# Side-chain changes in a minibinder against a carboxymuconolactone decarboxylase-like protein

The target is a bacterial protein containing a carboxymuconolactone decarboxylase-like domain. Its site combines proline-rich loops near both ends of the chain, a short C-terminal strand and a patch of helical surface. The binder is a helical miniprotein of 69 residues. All structures and outcomes here are computed predictions, with no affinity measurements behind them.

Target sequence: MIAPRVAPPDVDTNDPIEGSVLAHQPELLHAFLRLYGTLWSHGELDQFTKEMARIRNARTVNCPICKATRFSGARSEGLTEDTVDKIRDGYDASDLTPRHKAVLSWVDAFLADPAGRHESLHKKLLAHFTPAQIVELTAGIGLFMGFSKIAVSLGGLPDEIPVYEQPTPEVPEQP

Starting binder: MSEEKLEEFKEINRDSLEKFLEILVRENPDEIKTAEDLMKMGKMYPPMTAMFDDEDILEIAEKVMRKLR

Here is the predicted structure of the unmutated complex.
């Protein structure tokens, strides 16, 4: 277990993200909450697909808190732990749909080599998604990467975290 | 979130919080001597504890300390 390098500020909130290390920078936190809520609650992609991408990033970054998190919207769309177990390395051999496999492959490609050609993968993405959906997915991966790396680098690393449900992020009521 | 929604997630996550607090005790035996120590350390990980108030966390922490001591 690695202790937090920056203790979360003492804020009165029941929202885990509002209570995160980002709360040391209130204006950044507010902007992040608006962007992240827009991604999750105002996008064209189903929440099941975005949660799969989020969890794949969480495993790649090795963020225990991120790997343990489950957003309720994806649960309501049918995401189970059996499906999450298939997101492991070797997912190409699983019974996940070609659409979901393309998503996981794009997470991997974006994180490892975003400037690479990936011609076959881009063709698969366009067979399953509109350009707007691909941009939404890719913007999501960037946010998952950025937030999860902040969490691991500053927020600490527990050895093991049980699966934990959280409400789907929404845009805060007060700008 | 609404009080009704918050209570729903607290119920869903109560067992996971207990297991998390057990992990904290096992990994930090020198730092955690009391349930208050355990609650304080747990609150450094908001995803697991933000939804629970201090009284809830302390109650679960006391249960954990009794189980593991």
């Amino acid at each position: 277990m690695i202790a937090p390098r920056v203790a979360p500020p003492d804020v009165d909130t029941n929202d885990p993200i509002e209570g995160s290390v980002l709360a040391h920078q209130p204006e950044l936190l507010h902007a992040f909450l608006r962007l992240y809520g827009t991604l999750w609650s105002h996008g064209e992609l189903d929440q099941f697909t975005k949660e799969m991408a989020r969890i794949r990033n969480a495993r790649t970054v090795n963020c225990p808190i991120c790997k343990a998190t489950r957003f309720s919207g994806a649960r309501s769309e049918g995401l189970t732990e059996d499906t999450v177990d298939k997101i492991r390395d070797g997912y190409d051999a699983s019974d996940l749909t070609p659409r979901h496999k393309a998503v996981l492959s794009w997470v991997d490609a974006f994180l490892a080599d975003p400037a690479g050609r990936h011609e076959s993968l881009h063709k698969k993405l366009l067979a399953h998604f509109t350009p707007a959906q691909i941009v939404e997915l890719t913007a999501g991966i960037g946010l998952f990467m950025g937030f999860s790396k902040i969490a691991v680098s500053l927020g600490g690393l527990p050895d093991e975290i049980p699966v934990y449900e959280q409400p789907t992020p929404e845009v805060p009521e007060q700008p | 979130m609404s009080e009704e929604k918050l209570e729903e997630f607290k119920e869903i996550n109560r067992d996971s919080l207990e297991k998390f607090l057990e992990i904290l005790v096992r990994e930090n035996p020198d730092e955690i001597k009391t349930a208050e120590d355990l609650m304080k350390m747990g609150k450094m990980y908001p995803p697991m504890t933000a939804m629970f108030d201090d009284e809830d966390i302390l109650e679960i922490a006391e249960k954990v300390m009794r189980k593991l001591r």

Initially, binder helix 1 runs along the target's C-terminal segment, from P158 to P167. Binder helix 3 lies between the target's N-terminal loop and its I65 and Y164. Each design modifies the best sequence so far, called the parent sequence, and is compared with it.

## Helix 1 and the region around helix 3

Design 1 changes L to I at position 6 and F to L at position 52. This variant is predicted to bind far less tightly than the parent sequence. In the parent, binder L6 in helix 1 rests against target N14, while loop residue F52 only grazes target Y164. The variant cannot be placed reliably on the target, and these modest contacts do not explain so large a loss.

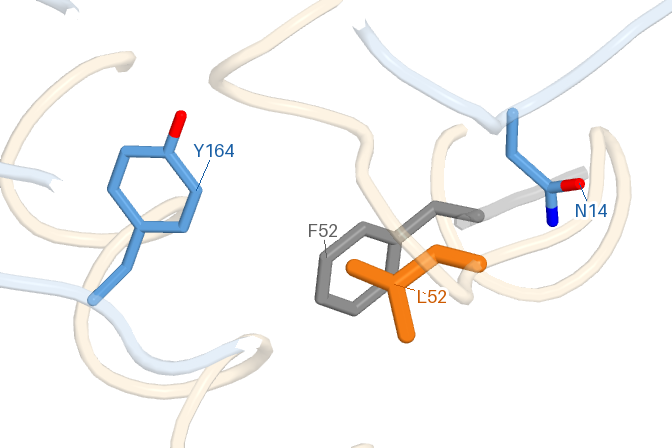
F to L at position 52 near target N14 and Y164, with the old side chain gray, the new one orange and target residues blue. Throughout, dashed lines are the polar contacts of just the one model drawn; the text counts only contacts that most of the models share.

Design 2 changes F to M at position 9 and A to H at position 50, which, per the model, lowers affinity. Binder F9 in helix 1 spans target S72 and E165 through P167, whereas methionine misses S72. In helix 3, H50 keeps alanine's contacts with target N14 and P16, adds D15 and hydrogen-bonds to the N14 backbone. Several other helix 1 contacts disappear, which may outweigh that new bond.

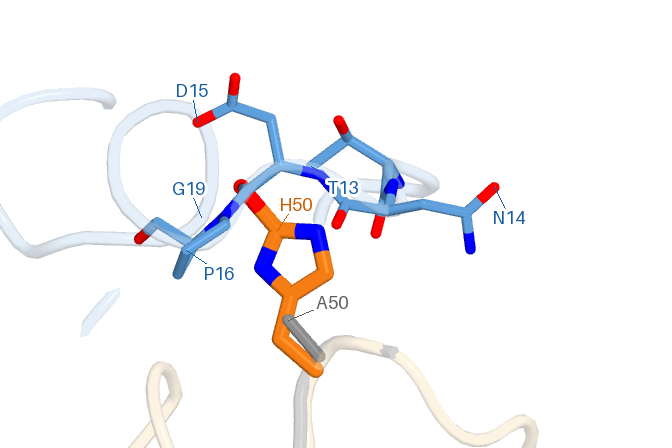
A to H at position 50, with target N14, D15 and P16.

Design 3 changes Y to V at position 45, and the prediction is a gain in affinity. In the loop before binder helix 3, tyrosine lies against target P4 and P158; valine meets I65 instead. A compact, branched side chain may fit better beside this aliphatic residue, even though binder F20 and E27 lose contacts. This design becomes the parent sequence.

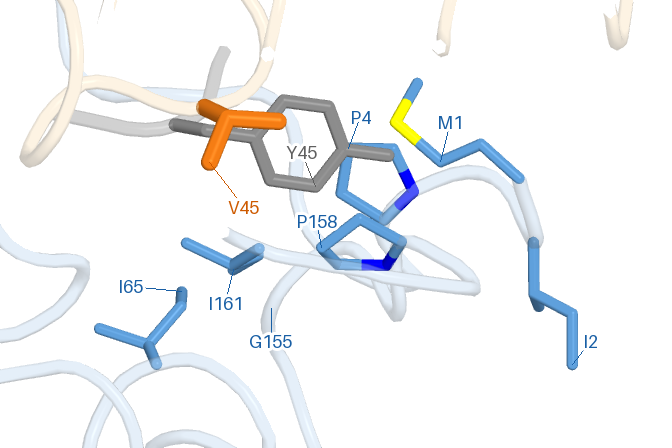
Y to V at position 45, with target P4, I65 and P158.

Design 4 changes I to S at position 12, N to M at 13, E to D at 27 and M to Q at 48. Carrying these, the binder is expected to attach far less firmly, and no dependable complex emerges. In the parent, binder I12 touches target E165, N13 hydrogen-bonds to the E165 backbone, E27 adjoins D159, and M48 covers I161 and Y164. Losing an amide and making two nonpolar contacts polar could each contribute.

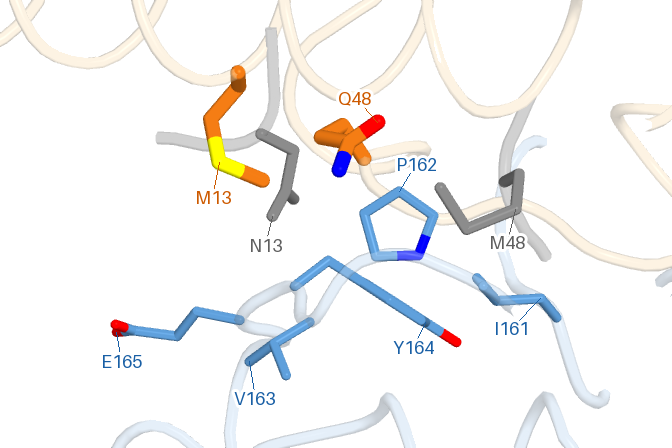
N to M at position 13 and M to Q at position 48, beside target I161 through E165.

Design 5 changes P to D at position 47 and M to L at position 48. So changed, the binder is predicted to bind more strongly. Binder D47 retains proline's contacts with target I65 and Y164 but not P16, and L48 keeps Y164 while releasing I161. Binder F20 now reaches target P158 and I161. Aspartate often stabilizes the first turn of a helix and may do so in helix 3, although neither change is tested alone. Both pass into the parent sequence.

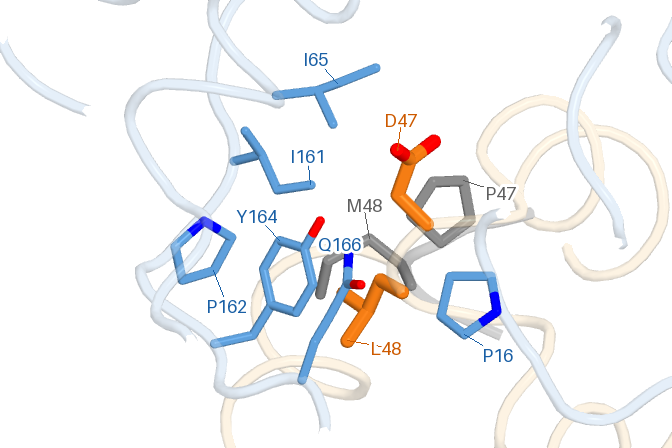
P to D at position 47 and M to L at position 48, with target P16, I65, I161 and Y164.

## The strand contact and the start of helix 3

Design 6 changes S to D at position 16 and P to G at position 46. The variant is modelled as binding much less tightly, with no well-defined placement. In the parent, binder S16 in helix 1 hydrogen-bonds to the target V163 backbone, and P46 sits against target P8 and G19. Aspartate cannot donate a hydrogen bond as serine can, while glycine removes proline's ring and rigidity; either could matter.

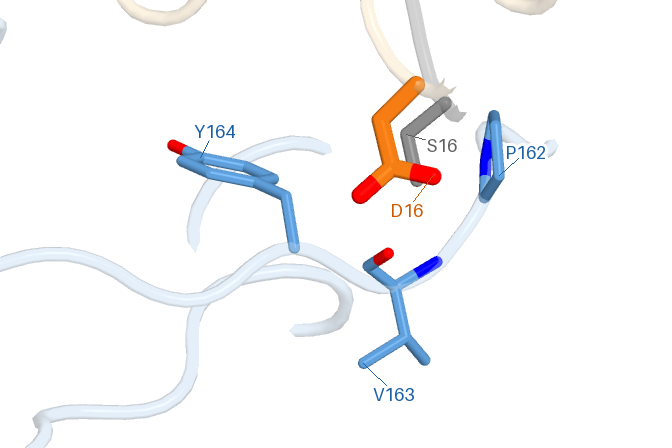
S to D at position 16, beside target P162, V163 and Y164.

Design 7 changes S to Q at position 16, K to E at 43, V to F at 45 and L to Q at 48. Per the model, affinity falls sharply, and the binding geometry is uncertain. Binder K43 in helix 2 only skims target P8, but S16, V45 and L48 engage V163, I65 and Y164, respectively. Crowding at 16 and 45, or added polarity at 48, may be responsible.

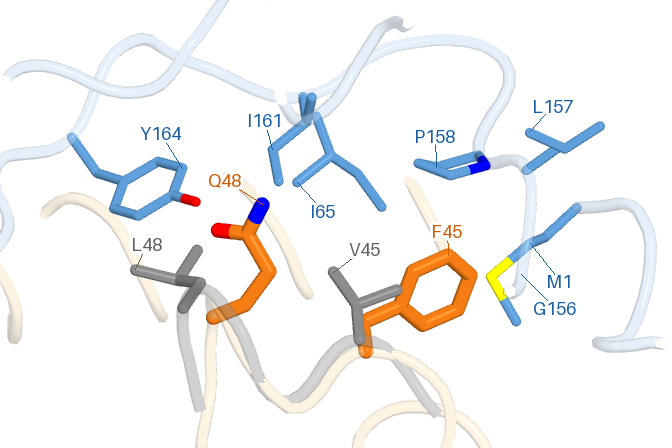
V to F at position 45 and L to Q at position 48, laid onto the earlier design's pose near target I65, P158 and Y164.

Design 8 changes I to V at position 23, P to E at 46, D to N at 47 and M to I at 51. The prediction is a large loss of affinity. Binder V23 hardly reaches target E160, where isoleucine meets both E160 and P162. E46 preserves proline's contacts, N47 keeps target I65 but loses Y164, and I51 trades contact with target P16 for a backbone hydrogen bond to N14. Reduced nonpolar contact and a less stable helix 3 are plausible causes.

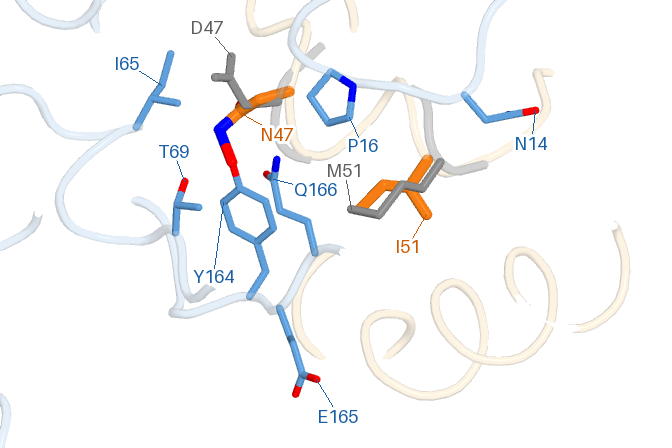
M to I at position 51 and D to N at position 47, with target N14, P16, I65 and Y164.

Design 9 changes F to L at position 9 and D to F at position 47. With these, the binder is expected to attach much less firmly. Binder L9 keeps target E165 and P167 but loses S72 and Q166. F47 keeps I65 and exchanges Y164 for target P16, S20 and F147, while neighboring binder V45 loses I65. The new ring may gain its contacts at the expense of the surrounding fit.

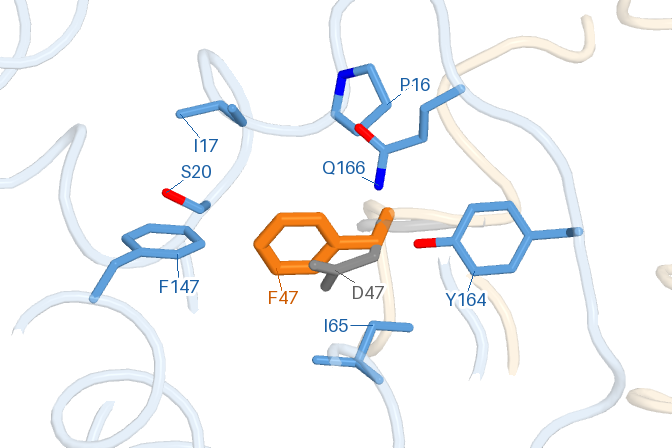
D to F at position 47, with target P16, S20, I65 and F147.

Design 10 changes F to M at position 9 and N to G at position 13. This binder is predicted to bind far less strongly and has no trustworthy modelled position. The changes remove both the ring lying across target S72 and E165 through P167 and the side chain of binder N13, which hydrogen-bonds to the E165 backbone. Glycine may also destabilize helix 1.

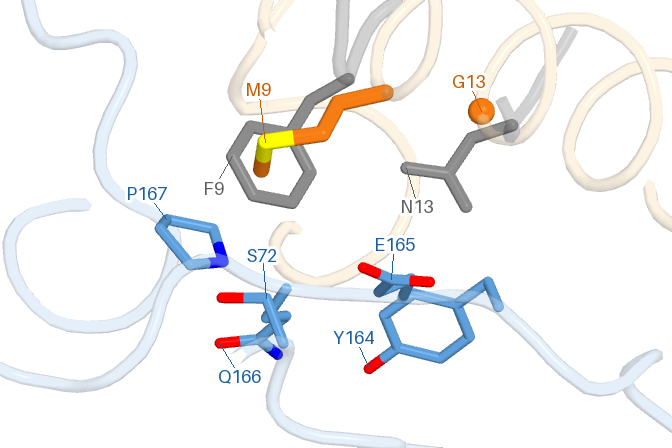
F to M at position 9 and N to G at position 13, laid onto the earlier design's pose near target S72 and E165 through P167.

## The target's terminal segments

Design 11 changes I to L at position 23, N to Q at 28, M to L at 44 and A to R at 50. This variant is predicted to bind more tightly than the parent sequence. Binder L23 keeps target E160 but loses P162, Q28 preserves the hydrogen bond to the target M1 backbone, and L44 still meets target M1 and P4.

The main difference in contacts is at position 50, where alanine only brushes the target's N-terminal loop. Arginine hydrogen-bonds to the backbone of target P9, V11 and G19, and its own backbone bonds to N14. Its long side chain and guanidinium donors seem well suited to this loop, though the gain belongs to the changes as a set. All four enter the parent sequence.

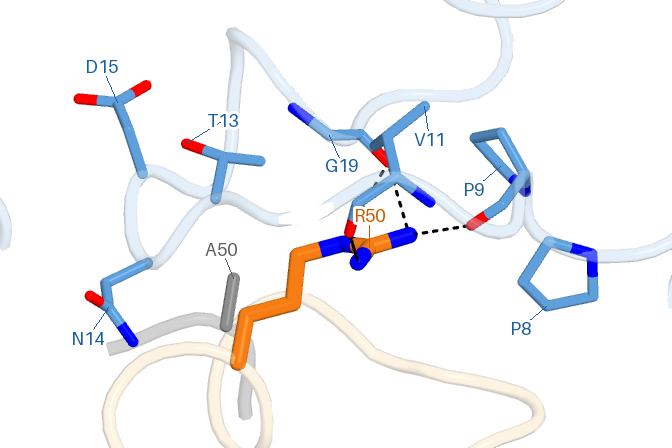
A to R at position 50, with target P9, V11, N14 and G19.

Design 12 changes E to L at position 27 in helix 1, which the model expects to lower affinity. Binder E27 hydrogen-bonds to the backbones of target M1 and D159, whereas leucine makes only glancing contact with P158. Binder F20, L23 and L44 also lose contacts. Linking the target's two ends apparently outweighs the like-charge repulsion between glutamate and D159.

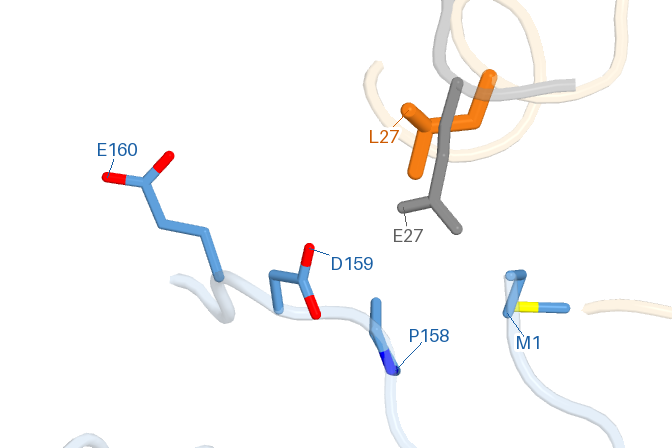
E to L at position 27, with target M1, P158 and D159.

Design 13 changes S to R at position 16, and a large affinity loss is predicted. Arginine still hydrogen-bonds to the target V163 backbone but touches Y164 instead of P162. Binder M51 loses target Y164, while binder K5 gains a salt bridge to target E170. These contacts do not account for the size of the loss; a long side chain may fit poorly so close to the strand.

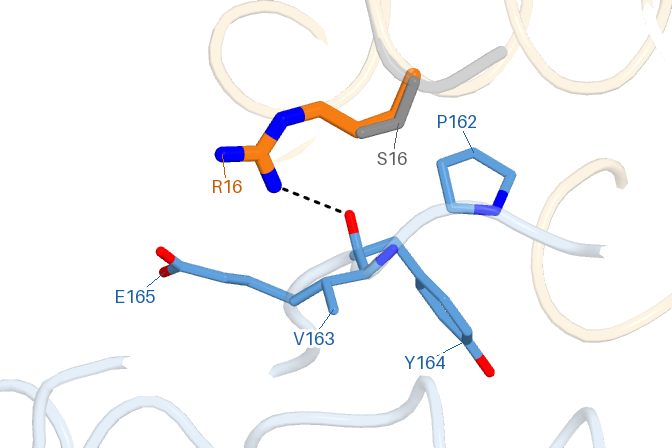
R in place of S at position 16, beside target P162, V163 and Y164.

Design 14 changes R to F at position 50. Carrying phenylalanine, the binder is expected to attach less firmly. F50 keeps the backbone bond to target N14 and lies against N14, D15, P16 and G19, but the hydrogen bonds to P9, V11 and G19 disappear. This isolated change suggests that arginine's donors offer the loop something that bulk alone does not.

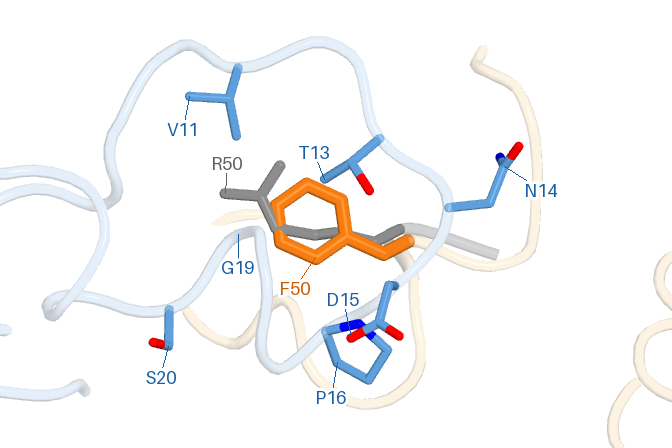
R to F at position 50, with target V11, N14, D15, P16 and G19.

## Helix 1 and the surface around target I65

Design 15 changes F to W at positions 9 and 20, P to W at 46 and D to L at 47. The resulting binder is predicted to bind far less strongly, and its location is unresolved. In the parent, binder F9 covers the end of the target strand, F20 meets P158, I161 and P162, P46 meets P8, and D47 meets I65. The tryptophans may overfill these spaces, but their effects cannot be separated.

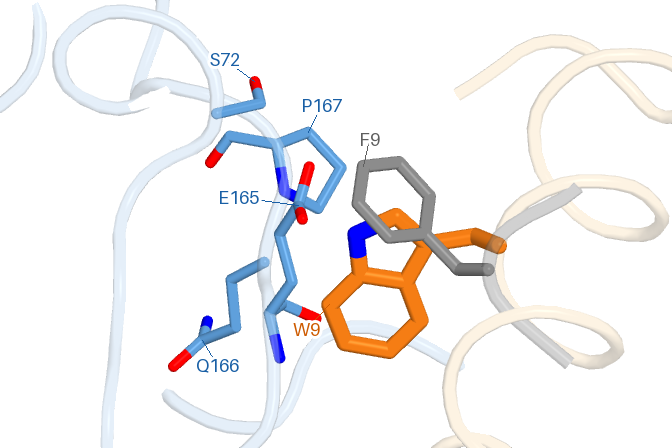
F to W at position 9, with target S72, E165, Q166 and P167.

Design 16 changes S to Y at position 16 and V to R at position 45. This variant is predicted to bind much less tightly and yields no credible complex. In the parent, binder S16 fits against target P162 and V163, and V45 against I65, G156 and P158. Both replacements are much larger, and arginine would bring charge to a mostly nonpolar patch.

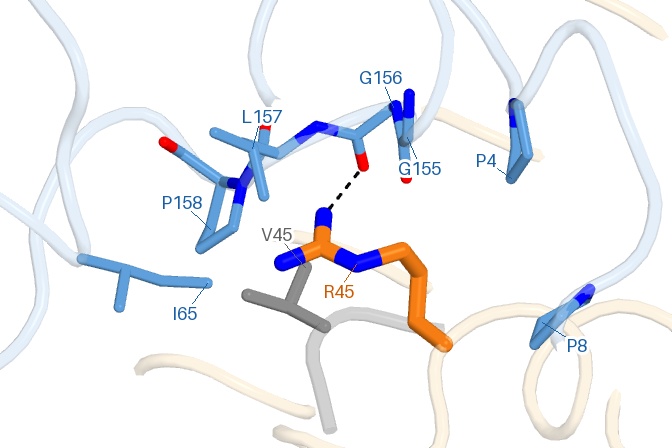
V to R at position 45, with target I65, G156 and P158.

Design 17 changes D to F at position 47 and L to M at position 58. Per the model, affinity declines. Binder F47 adds target P16 and S20 to aspartate's contact with I65, while position 58 in helix 4 has no persistent target contact with either residue. As in design 9, the ring's extra contacts accompany a predicted loss, perhaps because aspartate better supports the start of helix 3, although an effect of M58 on the fold cannot be excluded.

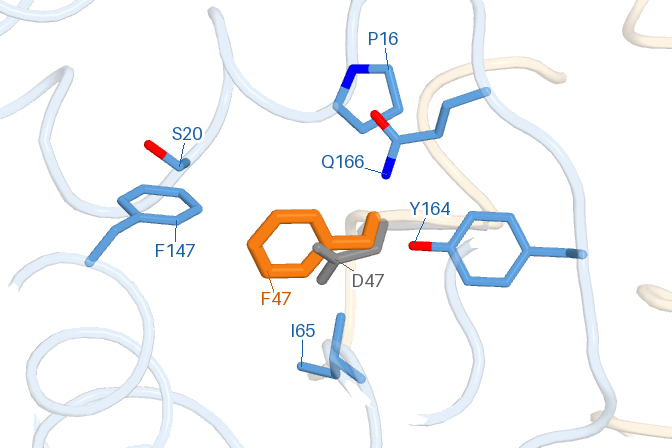
D to F at position 47, with target P16, S20 and I65.

## The full interface

Design 11 is the best overall, with a confidently modelled interface and far stronger predicted binding than the starting binder. It carries L23, Q28, L44, V45, D47, L48 and R50 in place of the original residues.

Final binder: MSEEKLEEFKEINRDSLEKFLELLVREQPDEIKTAEDLMKMGKLVPDLTRMFDDEDILEIAEKVMRKLR

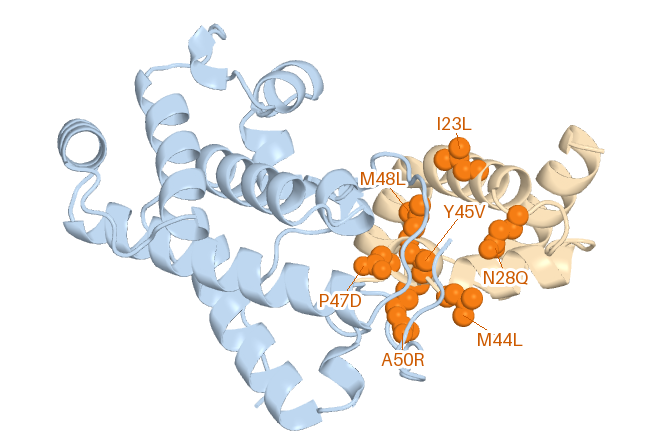
The final complex, with the target pale blue, the binder pale orange and side chains that differ from the start as orange spheres.

The predictions favor a binder that combines hydrogen bonds to the target's backbone with closely fitted nonpolar contacts. In helix 1, they favor small, polar S16 beside target V163 and acidic E27 linking target M1 and D159. In helix 3, they favor long, donor-rich R50 reaching into the target's N-terminal loop, and just before that helix, compact V45 against target I65. Single changes support each of these preferences.

Evidence from combined changes is less direct, but favors retaining binder F9 across the end of the target strand, the N13 amide at target E165 and F20 against the target's proline-rich C-terminal loop. It also favors P46 and D47 at the start of helix 3, with nonpolar L48 against target Y164. The predictions argue against larger side chains at binder positions 16 and 45, phenylalanine at 47, and trading the hydrogen-bonding side chains at 27 or 50 for hydrophobic ones, even where that removes a like-charge pair or adds surface contact.